The target was a DUF4442 domain-containing protein from Gammaproteobacteria, or possibly one domain of it. The site was a mostly helical surface where aromatic and aliphatic side chains lay among several basic ones.

Target sequence: MEYQSSKSAVLQLWKKFGGSAFGRWAVSKIVAFKAPYFRSIKPCFTQISPGRVEVSLKKRWSVTNHIGTVHAIAMCNAAELAGGVCLDVSLDRRFRWIPVGMEVKYLKMAKTNLKAVCEYPDFASIEAGDVVMPVGVFDTNGEEVFHADITMRVSQRPTAK

The starting design, an 88-residue minibinder: FSEEELRRFLREVRRHARRARRRRGGRGIDPDRFAEMLEAMIRVLAEDPDNEIDFSLDPRTNTVRIRVERYRDGRVVDVLEIEKNLAN

Here is the predicted structure of the unmutated complex.
Amino acid sequence: MEYQSSKSAVLQLWKKFGGSAFGRWAVSKIVAFKAPYFRSIKPCFTQISPGRVEVSLKKRWSVTNHIGTVHAIAMCNAAELAGGVCLDVSLDRRFRWIPVGMEVKYLKMAKTNLKAVCEYPDFASIEAGDVVMPVGVFDTNGEEVFHADITMRVSQRPTAK
Amino acid sequence: FSEEELRRFLREVRRHARRARRRRGGRGIDPDRFAEMLEAMIRVLAEDPDNEIDFSLDPRTNTVRIRVERYRDGRVVDVLEIEKNLAN
């Protein structure tokens, strides 16, 4: 087997598994196992690619407030997951990143299943410094109900030499 | 796990997946692709040294199982189970 250059492990799994429902489920379970804080929203990835990640969030009692809409903190959870995975699969492996801030806007009551989408098409130009990963959260009518701008501090890995 | 254990497991997965596919007239998952998917999954999970990974094939039910236990301070703190019936 020819050795391939190193890439994000999540992206490699998605390339092999993401074409089937079982595979999307399995990758989503693995990501939630590696980062258990996100498990509470039971995320299901529907797209993982450089520059674009989509996470499905089903409306369930455990993620809703007392009036029956999706809790703002559950949307923050989904947005951070989408933004973090998007940067992780987009970024050259010589870099690392940490989140350093998040600015959110609550735009509309979240009454349906939701999809968190992070899109950063200019990912190849990312260098060390702060980068803002935009995440929209959309309802089943396609309307944005929540928006997050997540600031990620990108730096060169110290163990790379 | 050892590399020999993983190779043996993947060999058995391919063999049983090919048999199941033949019974279905060639329809179903590509045995080699499925084995590659399982290997990739196991290796990603093994990157964390706190994970203990068990993988097996039950030939009587044609079911592949991957079970992962995460340890912290000598105790299991989390479990992941993934199962797939090769006849589907």
């Amino acid at each position: 087997m020819e050795y391939q250059s190193s890439k994000s492990a999540v992206l490699q799994l998605w390339k092999k598994f993401g074409g089937s429902a079982f595979g999307r489920w399995a990758v989503s379970k693995i990501v939630a196992f590696k980062a258990p804080y996100f498990r509470s929203i039971k995320p299901c990835f529907t797209q993982i690619s450089p520059g674009r990640v989509e996470v499905s969030l089903k409306k369930r009692w455990s993620v809703t407030n007392h009036i029956g809409t999706v809790h703002a903190i559950a949307m923050c959870n989904a947005a951070e997951l989408a933004g973090g995975v998007c940067l992780d699969v987009s970024l050259d492996r010589r870099f690392r990143w940490i989140p350093v801030g998040m600015e959110v806007k609550y735009l509309k009551m979240a009454k349906t299943n939701l999809k968190a989408v992070c899109e950063y098409p200019d990912f190849a130009s990312i260098e060390a410094g702060d980068v803002v990963m935009p995440v929209g959260v959309f309802d089943t009518n396609g309307e944005e109900v929540f928006h997050a701008d997540i600031t990620m501090r990108v730096s060169q890995r110290p163990t790379a030499k | 796990f050892s590399e020999e254990e993983l190779r043996r497991f993947l060999r058995e997965v391919r063999r049983h997946a090919r048999r199941a596919r033949r019974r279905r007239g060639g329809r179903g998952i590509d045995p080699d692709r499925f084995a590659e998917m399982l290997e990739a999954m196991i290796r990603v999970l093994a990157e964390d040294p706190d994970n203990e990974i068990d993988f097996s094939l039950d030939p009587r039910t044609n079911t592949v199982r991957i079970r992962v236990e995460r340890y912290r301070d000598g105790r299991v703190v989390d479990v992941l189970e993934i199962e797939k019936n090769l006849a589907n």

The binder met this site with its second helix and its second and third strands. All structures and binding changes described here came from computational prediction, and none was observed experimentally. Each step was compared with the parent sequence, meaning the best design up to that point.

## Step 1: V64A

The binder's Val64, in strand 2, had no lasting contact with the target. The replacement was predicted to be very damaging, and the variant could not be placed on the target with confidence. Interface contacts did not explain this, though an indirect effect on the binder's fold was possible. Val64 stayed.

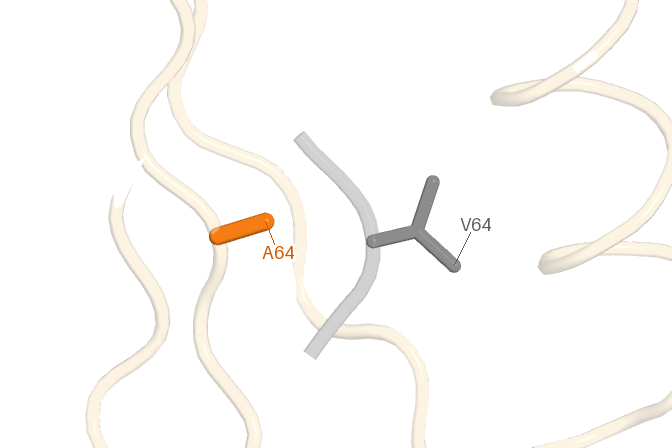
V64A overlaid on the parent's pose, with the old side chain gray, the new one orange and no target residue (blue in these close-ups) near enough to draw. Throughout, dashed lines are the polar contacts of just the one model drawn; only those that persist from model to model count as bonds in the text.

## Step 2: E36D

Glu36, on binder helix 2, only grazed the target's Lys16. Shortening it was predicted to be tolerated, with essentially no change. Asp36 made no steady contact, while the binder's Arg33 gained a hydrogen bond to the Lys16 backbone. The glutamate had probably contributed little, and the parent sequence was retained.

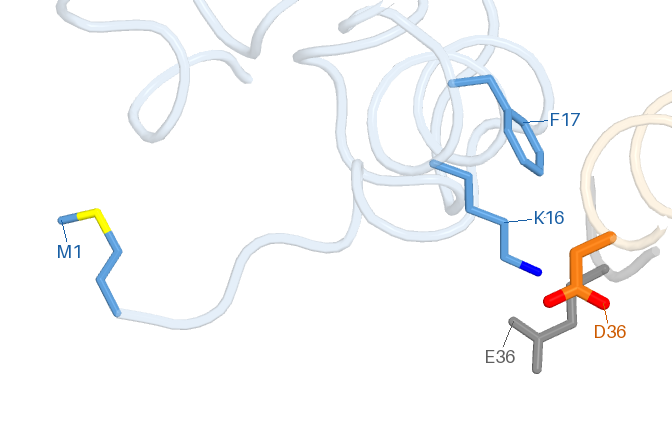
E36D with the target's Met1, Lys16 and Phe17.

## Step 3: M37F/M41I/E83T/K84E

On helix 2, Met37 lay against the target's Lys16 and Phe17, and Met41 against Phe17 and Ile30. On strand 3, Glu83 brushed the target's Phe22 and Lys84 rested on it.

This variant was a poorer predicted binder and was dropped. The pose shifted, and none of the new residues held a steady contact. The binder's Ala40, Val44 and Leu45 also lost Lys16, Leu13 and Ile30, respectively. Stiffer side chains in place of the flexible methionines may have unseated the helix, but no single replacement could be blamed.

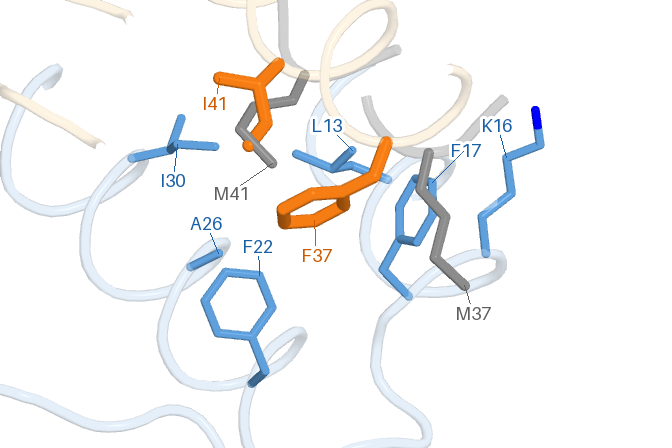
M37F and M41I with the target's Leu13, Lys16, Phe17, Phe22, Ala26 and Ile30.

## Step 4: F1M/A40G/M41F/K84R

The binder's N-terminal Phe1 made no steady target contact. Ala40 sat against the target's Lys16, Met41 against Phe17 and Ile30, and Lys84 against Phe22. The predicted effect was positive, and this variant became the parent sequence.

Phe41 now packed against Leu13, Ala26 and Ile30, Gly40 skimmed Leu13, Arg84 kept Phe22, and Met1 stayed out of the interface. The binder's Met37 traded Lys16 for Phe22, and Arg33 hydrogen-bonded to the Lys16 backbone. A phenyl ring plausibly filled the nonpolar space between the target's helices, perhaps with glycine allowing a closer approach. Because the replacements came together, their individual contributions remained unknown.

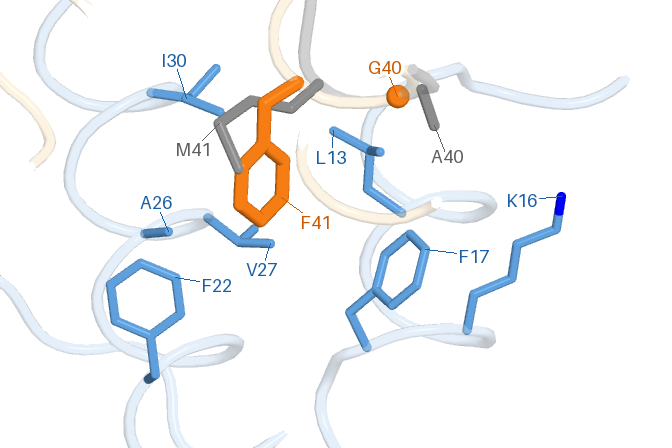
M41F and A40G with the target's Leu13, Lys16, Phe17, Phe22, Ala26, Val27 and Ile30.

## Step 5: D50N

Asp50 was in a binder loop and did not engage the target. The predicted effect of removing its charge was neutral. Asn50 did not engage it either, so the position was probably too remote to matter much. The parent sequence was unchanged.

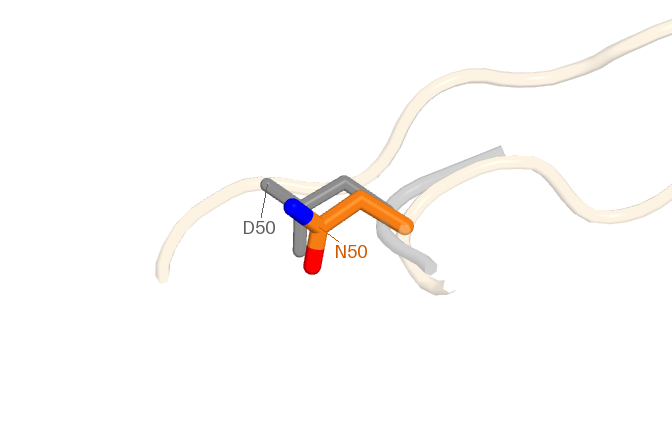
D50N, with no target residue close enough to be shown.

## Step 6: V79I

Val79, in binder strand 3, made only glancing contact with the target's Phe33. Isoleucine was predicted to be tolerated without any real gain, and was not kept. Ile79 touched Phe33 just as lightly, although the binder's Glu36 settled against Phe17. The extra carbon apparently found little more target surface to cover.

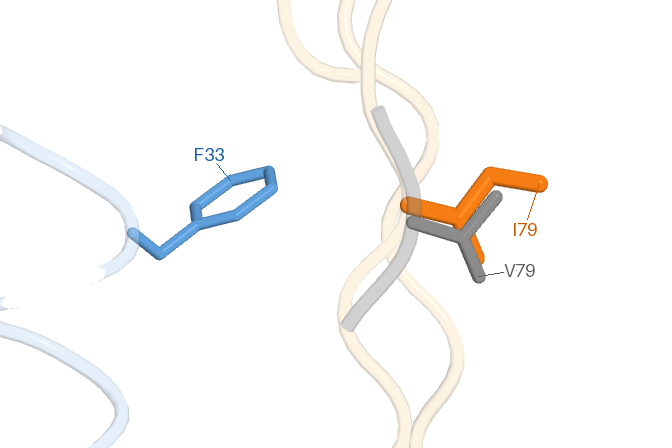
V79I beside the target's Phe33.

## Step 7: E36H

In the current parent sequence, the binder's Glu36 lightly touched the target's Phe17. The histidine variant was predicted to bind about as tightly. His36 did pack against Phe17, but the fuller contact brought no evident advantage. Together with the aspartate result, this suggested a permissive position at the rim of the interface. Glu36 remained.

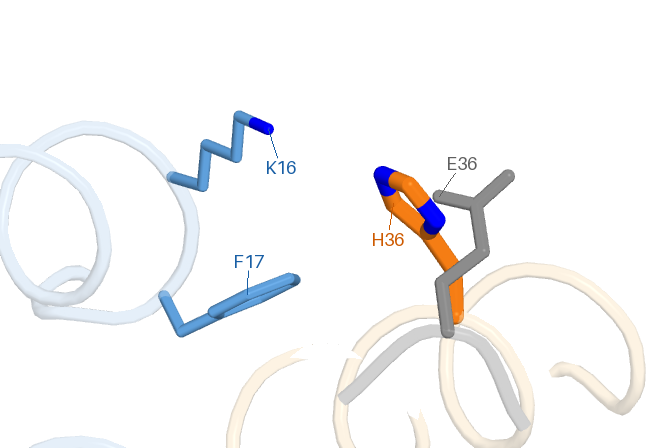
E36H near the target's Lys16 and Phe17.

## Step 8: I82F

Ile82, in binder strand 3, nestled against the target's Phe22 and Trp25. With phenylalanine there, the design was predicted to bind more weakly, so isoleucine stayed.

Phe82 still reached both aromatic residues, but the binder's Phe41 lost Leu13 and Ala26, and Arg84 lost Phe22. The larger ring probably held the neighboring side chains away from the target. An aromatic patch did not necessarily call for an aromatic partner.

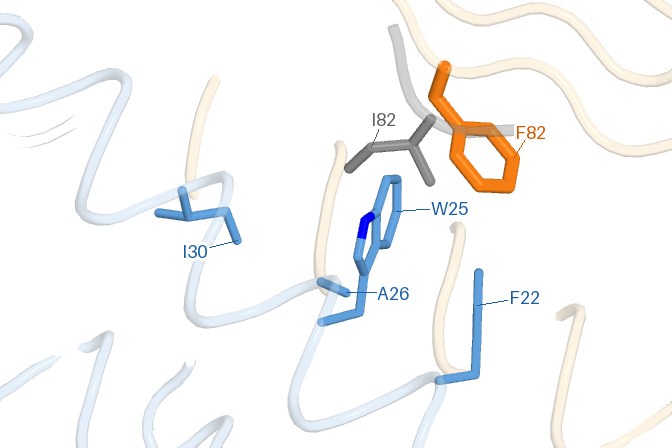
I82F with the target's Phe22, Trp25, Ala26 and Ile30.

## Step 9: R70N

Arg70, in binder strand 2, lay along the target's Phe33 and hydrogen-bonded to its backbone. The predicted effect was strongly negative, and the replacement was discarded.

Asn70 had no such hydrogen bond and scarcely reached Phe33. Arginine can lay its long side chain against a ring while its tip donates to a backbone carbonyl. Asparagine can also donate hydrogen bonds, but was probably too short for either job here.

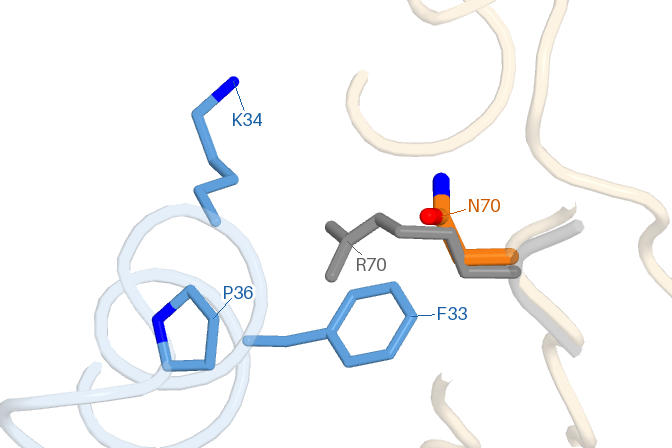
R70N with the target's Phe33, Lys34 and Pro36.

## Step 10: A20L

Ala20, in binder helix 1, had no steady contact with the target. The leucine variant was a better predicted binder and became the parent sequence. Leu20 made no steady target contact either, so the interface offered no direct explanation. Improved packing within the binder was one possibility.

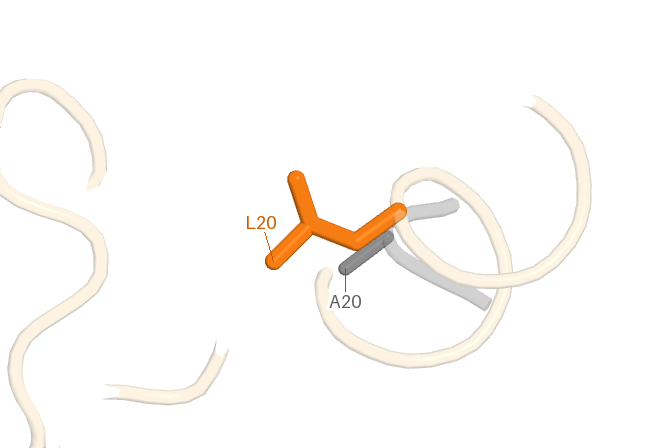
A20L, with no target residue within drawing range.

## Step 11: E36F/M37L/V44F/R84W

Along binder helix 2, Glu36 grazed the target's Phe17, Met37 contacted Phe17 and Phe22, and Val44 sat against Ala9 and Leu13. Arg84, on strand 3, leaned on Phe22.

The combination was predicted to be severely damaging and was not carried forward. No reliable pose emerged, so there were no new contacts to interpret. The added aromatic bulk may have overcrowded the interface, for instance where Val44 had fitted, but the replacements were not tested separately.

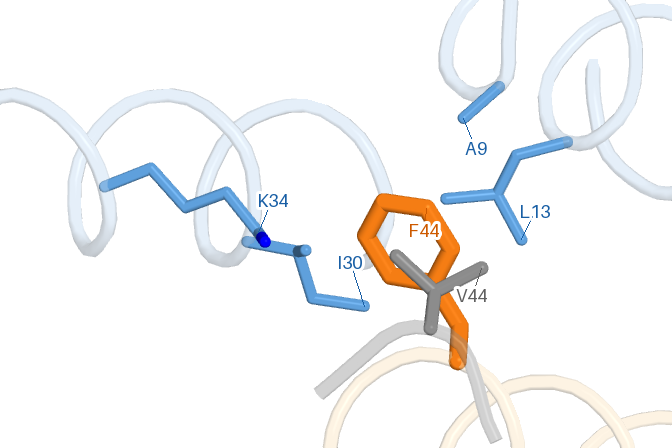
V44F with the target's Ala9, Leu13, Ile30 and Lys34.

## Step 12: V64A

The replacement from step 1 was now made in a parent sequence carrying F1M/A20L/A40G/M41F/K84R. The binder's Val64 still had no steady target contact. This time it was predicted to be advantageous, and the variant became the parent sequence.

Ala64 also stayed clear of the target, leaving the reversal unexplained by contacts. Leu20 or Phe41 might have changed the binder's internal packing enough to favor a smaller residue, but that was conjecture. The same replacement could evidently fare very differently in different backgrounds.

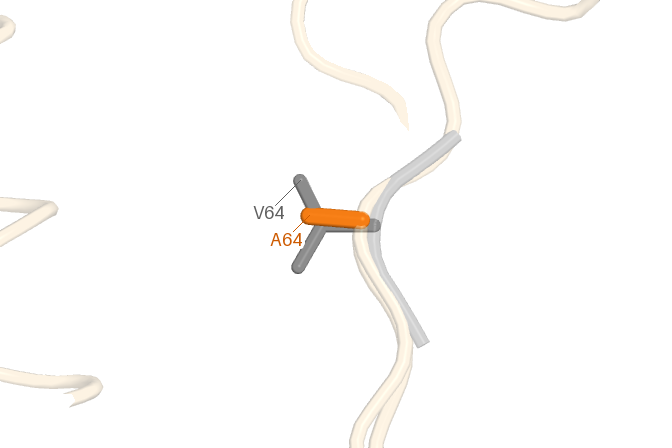
V64A in the later background, with no target residue close enough to appear.

## Step 13: F41Y

The binder's Phe41 was packed among the target's Leu13, Ala26 and Ile30. Adding a hydroxyl gave a much poorer predicted binder, and phenylalanine was retained.

Tyr41 kept all those contacts and even gained a hydrogen bond to the backbone of the target's Gly23, so the contacts alone did not account for the loss. Most likely, burying a polar group in this snug, greasy space cost more than the hydrogen bond repaid.

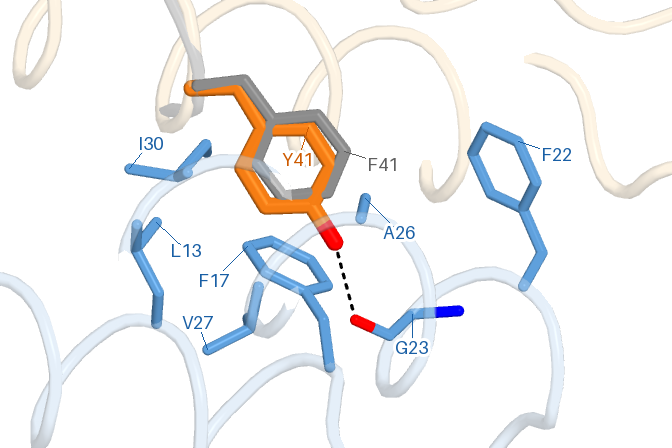
F41Y among the target's Leu13, Phe17, Phe22, Gly23, Ala26, Val27 and Ile30.

## Step 14: M37W

Met37, on binder helix 2, bridged the target's Phe17 and Phe22. The tryptophan variant was predicted to bind far more weakly and was set aside.

Trp37 contacted both rings and reached Ala26 as well. However, the binder's Leu45 and Leu80 lost Ile30, and Ile82 lost Phe22. The rigid indole seemed to act as a wedge, gaining contact locally while loosening the rest of the interface.

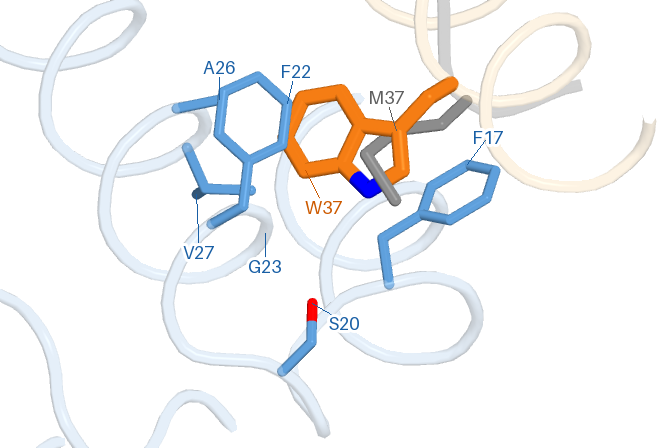
M37W with the target's Phe17, Ser20, Phe22, Gly23, Ala26 and Val27.

## Step 15: E36D/V44S/L45A/R70Q

The binder's Glu36 rested on the target's Phe17, Val44 on Ala9 and Leu13, and Leu45 on Ile30 and Phe33. Arg70 packed against Phe33 and hydrogen-bonded to its backbone.

The predicted effect was sharply negative, and the parent sequence stood. The variant had no dependable pose. E36D had been tolerated alone in an earlier background, so suspicion fell on the reduced hydrophobic surface at 44 and 45 and the shorter side chain at 70. Their shares could not be separated.

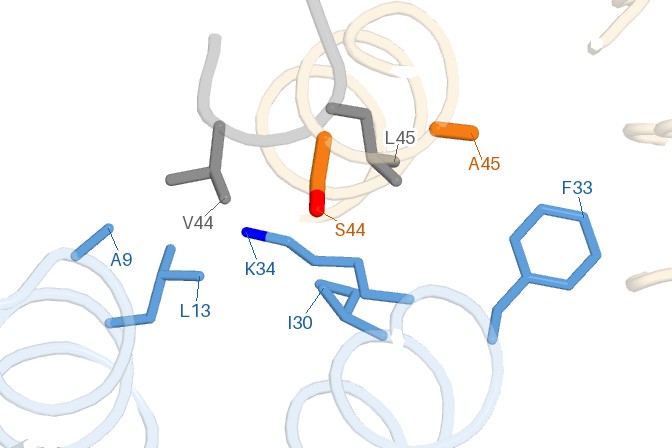
V44S and L45A with the target's Ala9, Leu13, Ile30, Phe33 and Lys34.

## The final design and the target's preferences

The best design came from step 12 and carried F1M/A20L/A40G/M41F/V64A/K84R. It was a far better predicted binder than the starting design, with a confidently modelled interface.

Final sequence: MSEEELRRFLREVRRHARRLRRRRGGRGIDPDRFAEMLEGFIRVLAEDPDNEIDFSLDPRTNTARIRVERYRDGRVVDVLEIERNLAN

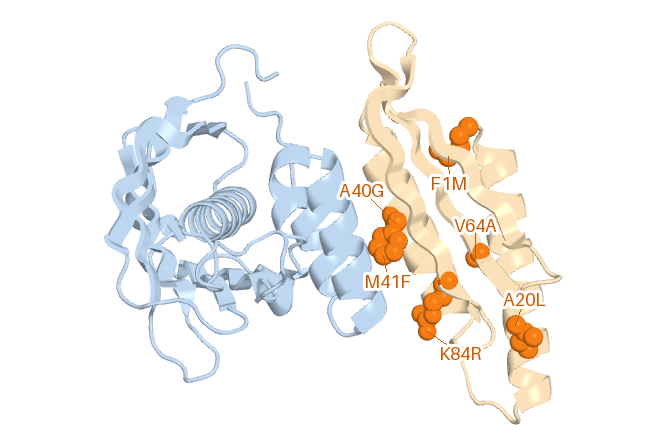
The final complex, with the target pale blue, the binder pale orange and side chains that differ from the start as orange spheres.

The predictions favored a closely fitted hydrophobic center on binder helix 2, with Phe41 against the target's Leu13, Ala26 and Ile30, and flexible Met37 against Phe17 and Phe22. Beside them, aliphatic Val44 covered Ala9 and Leu13, and Leu45 covered Ile30 and Phe33. From the strands, the binder's Val68 and Leu80 also met Phe33, while Ile82 fitted against Phe22, Trp25 and Ile30. The binder's Phe34 and Arg84 added packing on Phe22.

At the edges, the predictions favored long-reaching Arg70 for the ring and backbone of the target's Phe33. The binder's Arg33 hydrogen-bonded to the Lys16 backbone and Asp78 formed a salt bridge with the target's Arg39, though neither was varied. Binder positions 36, 50 and 79 accepted modest changes, and away from the interface Leu20 was favored, as was Ala64 in the later background only.

The predictions argued against large rings at binder positions 37 and 82, a hydroxyl at 41, a short side chain at 70, and enlarging or trimming several interface residues at once. An added contact was no guarantee of tighter predicted binding, particularly when it displaced others or buried a polar group.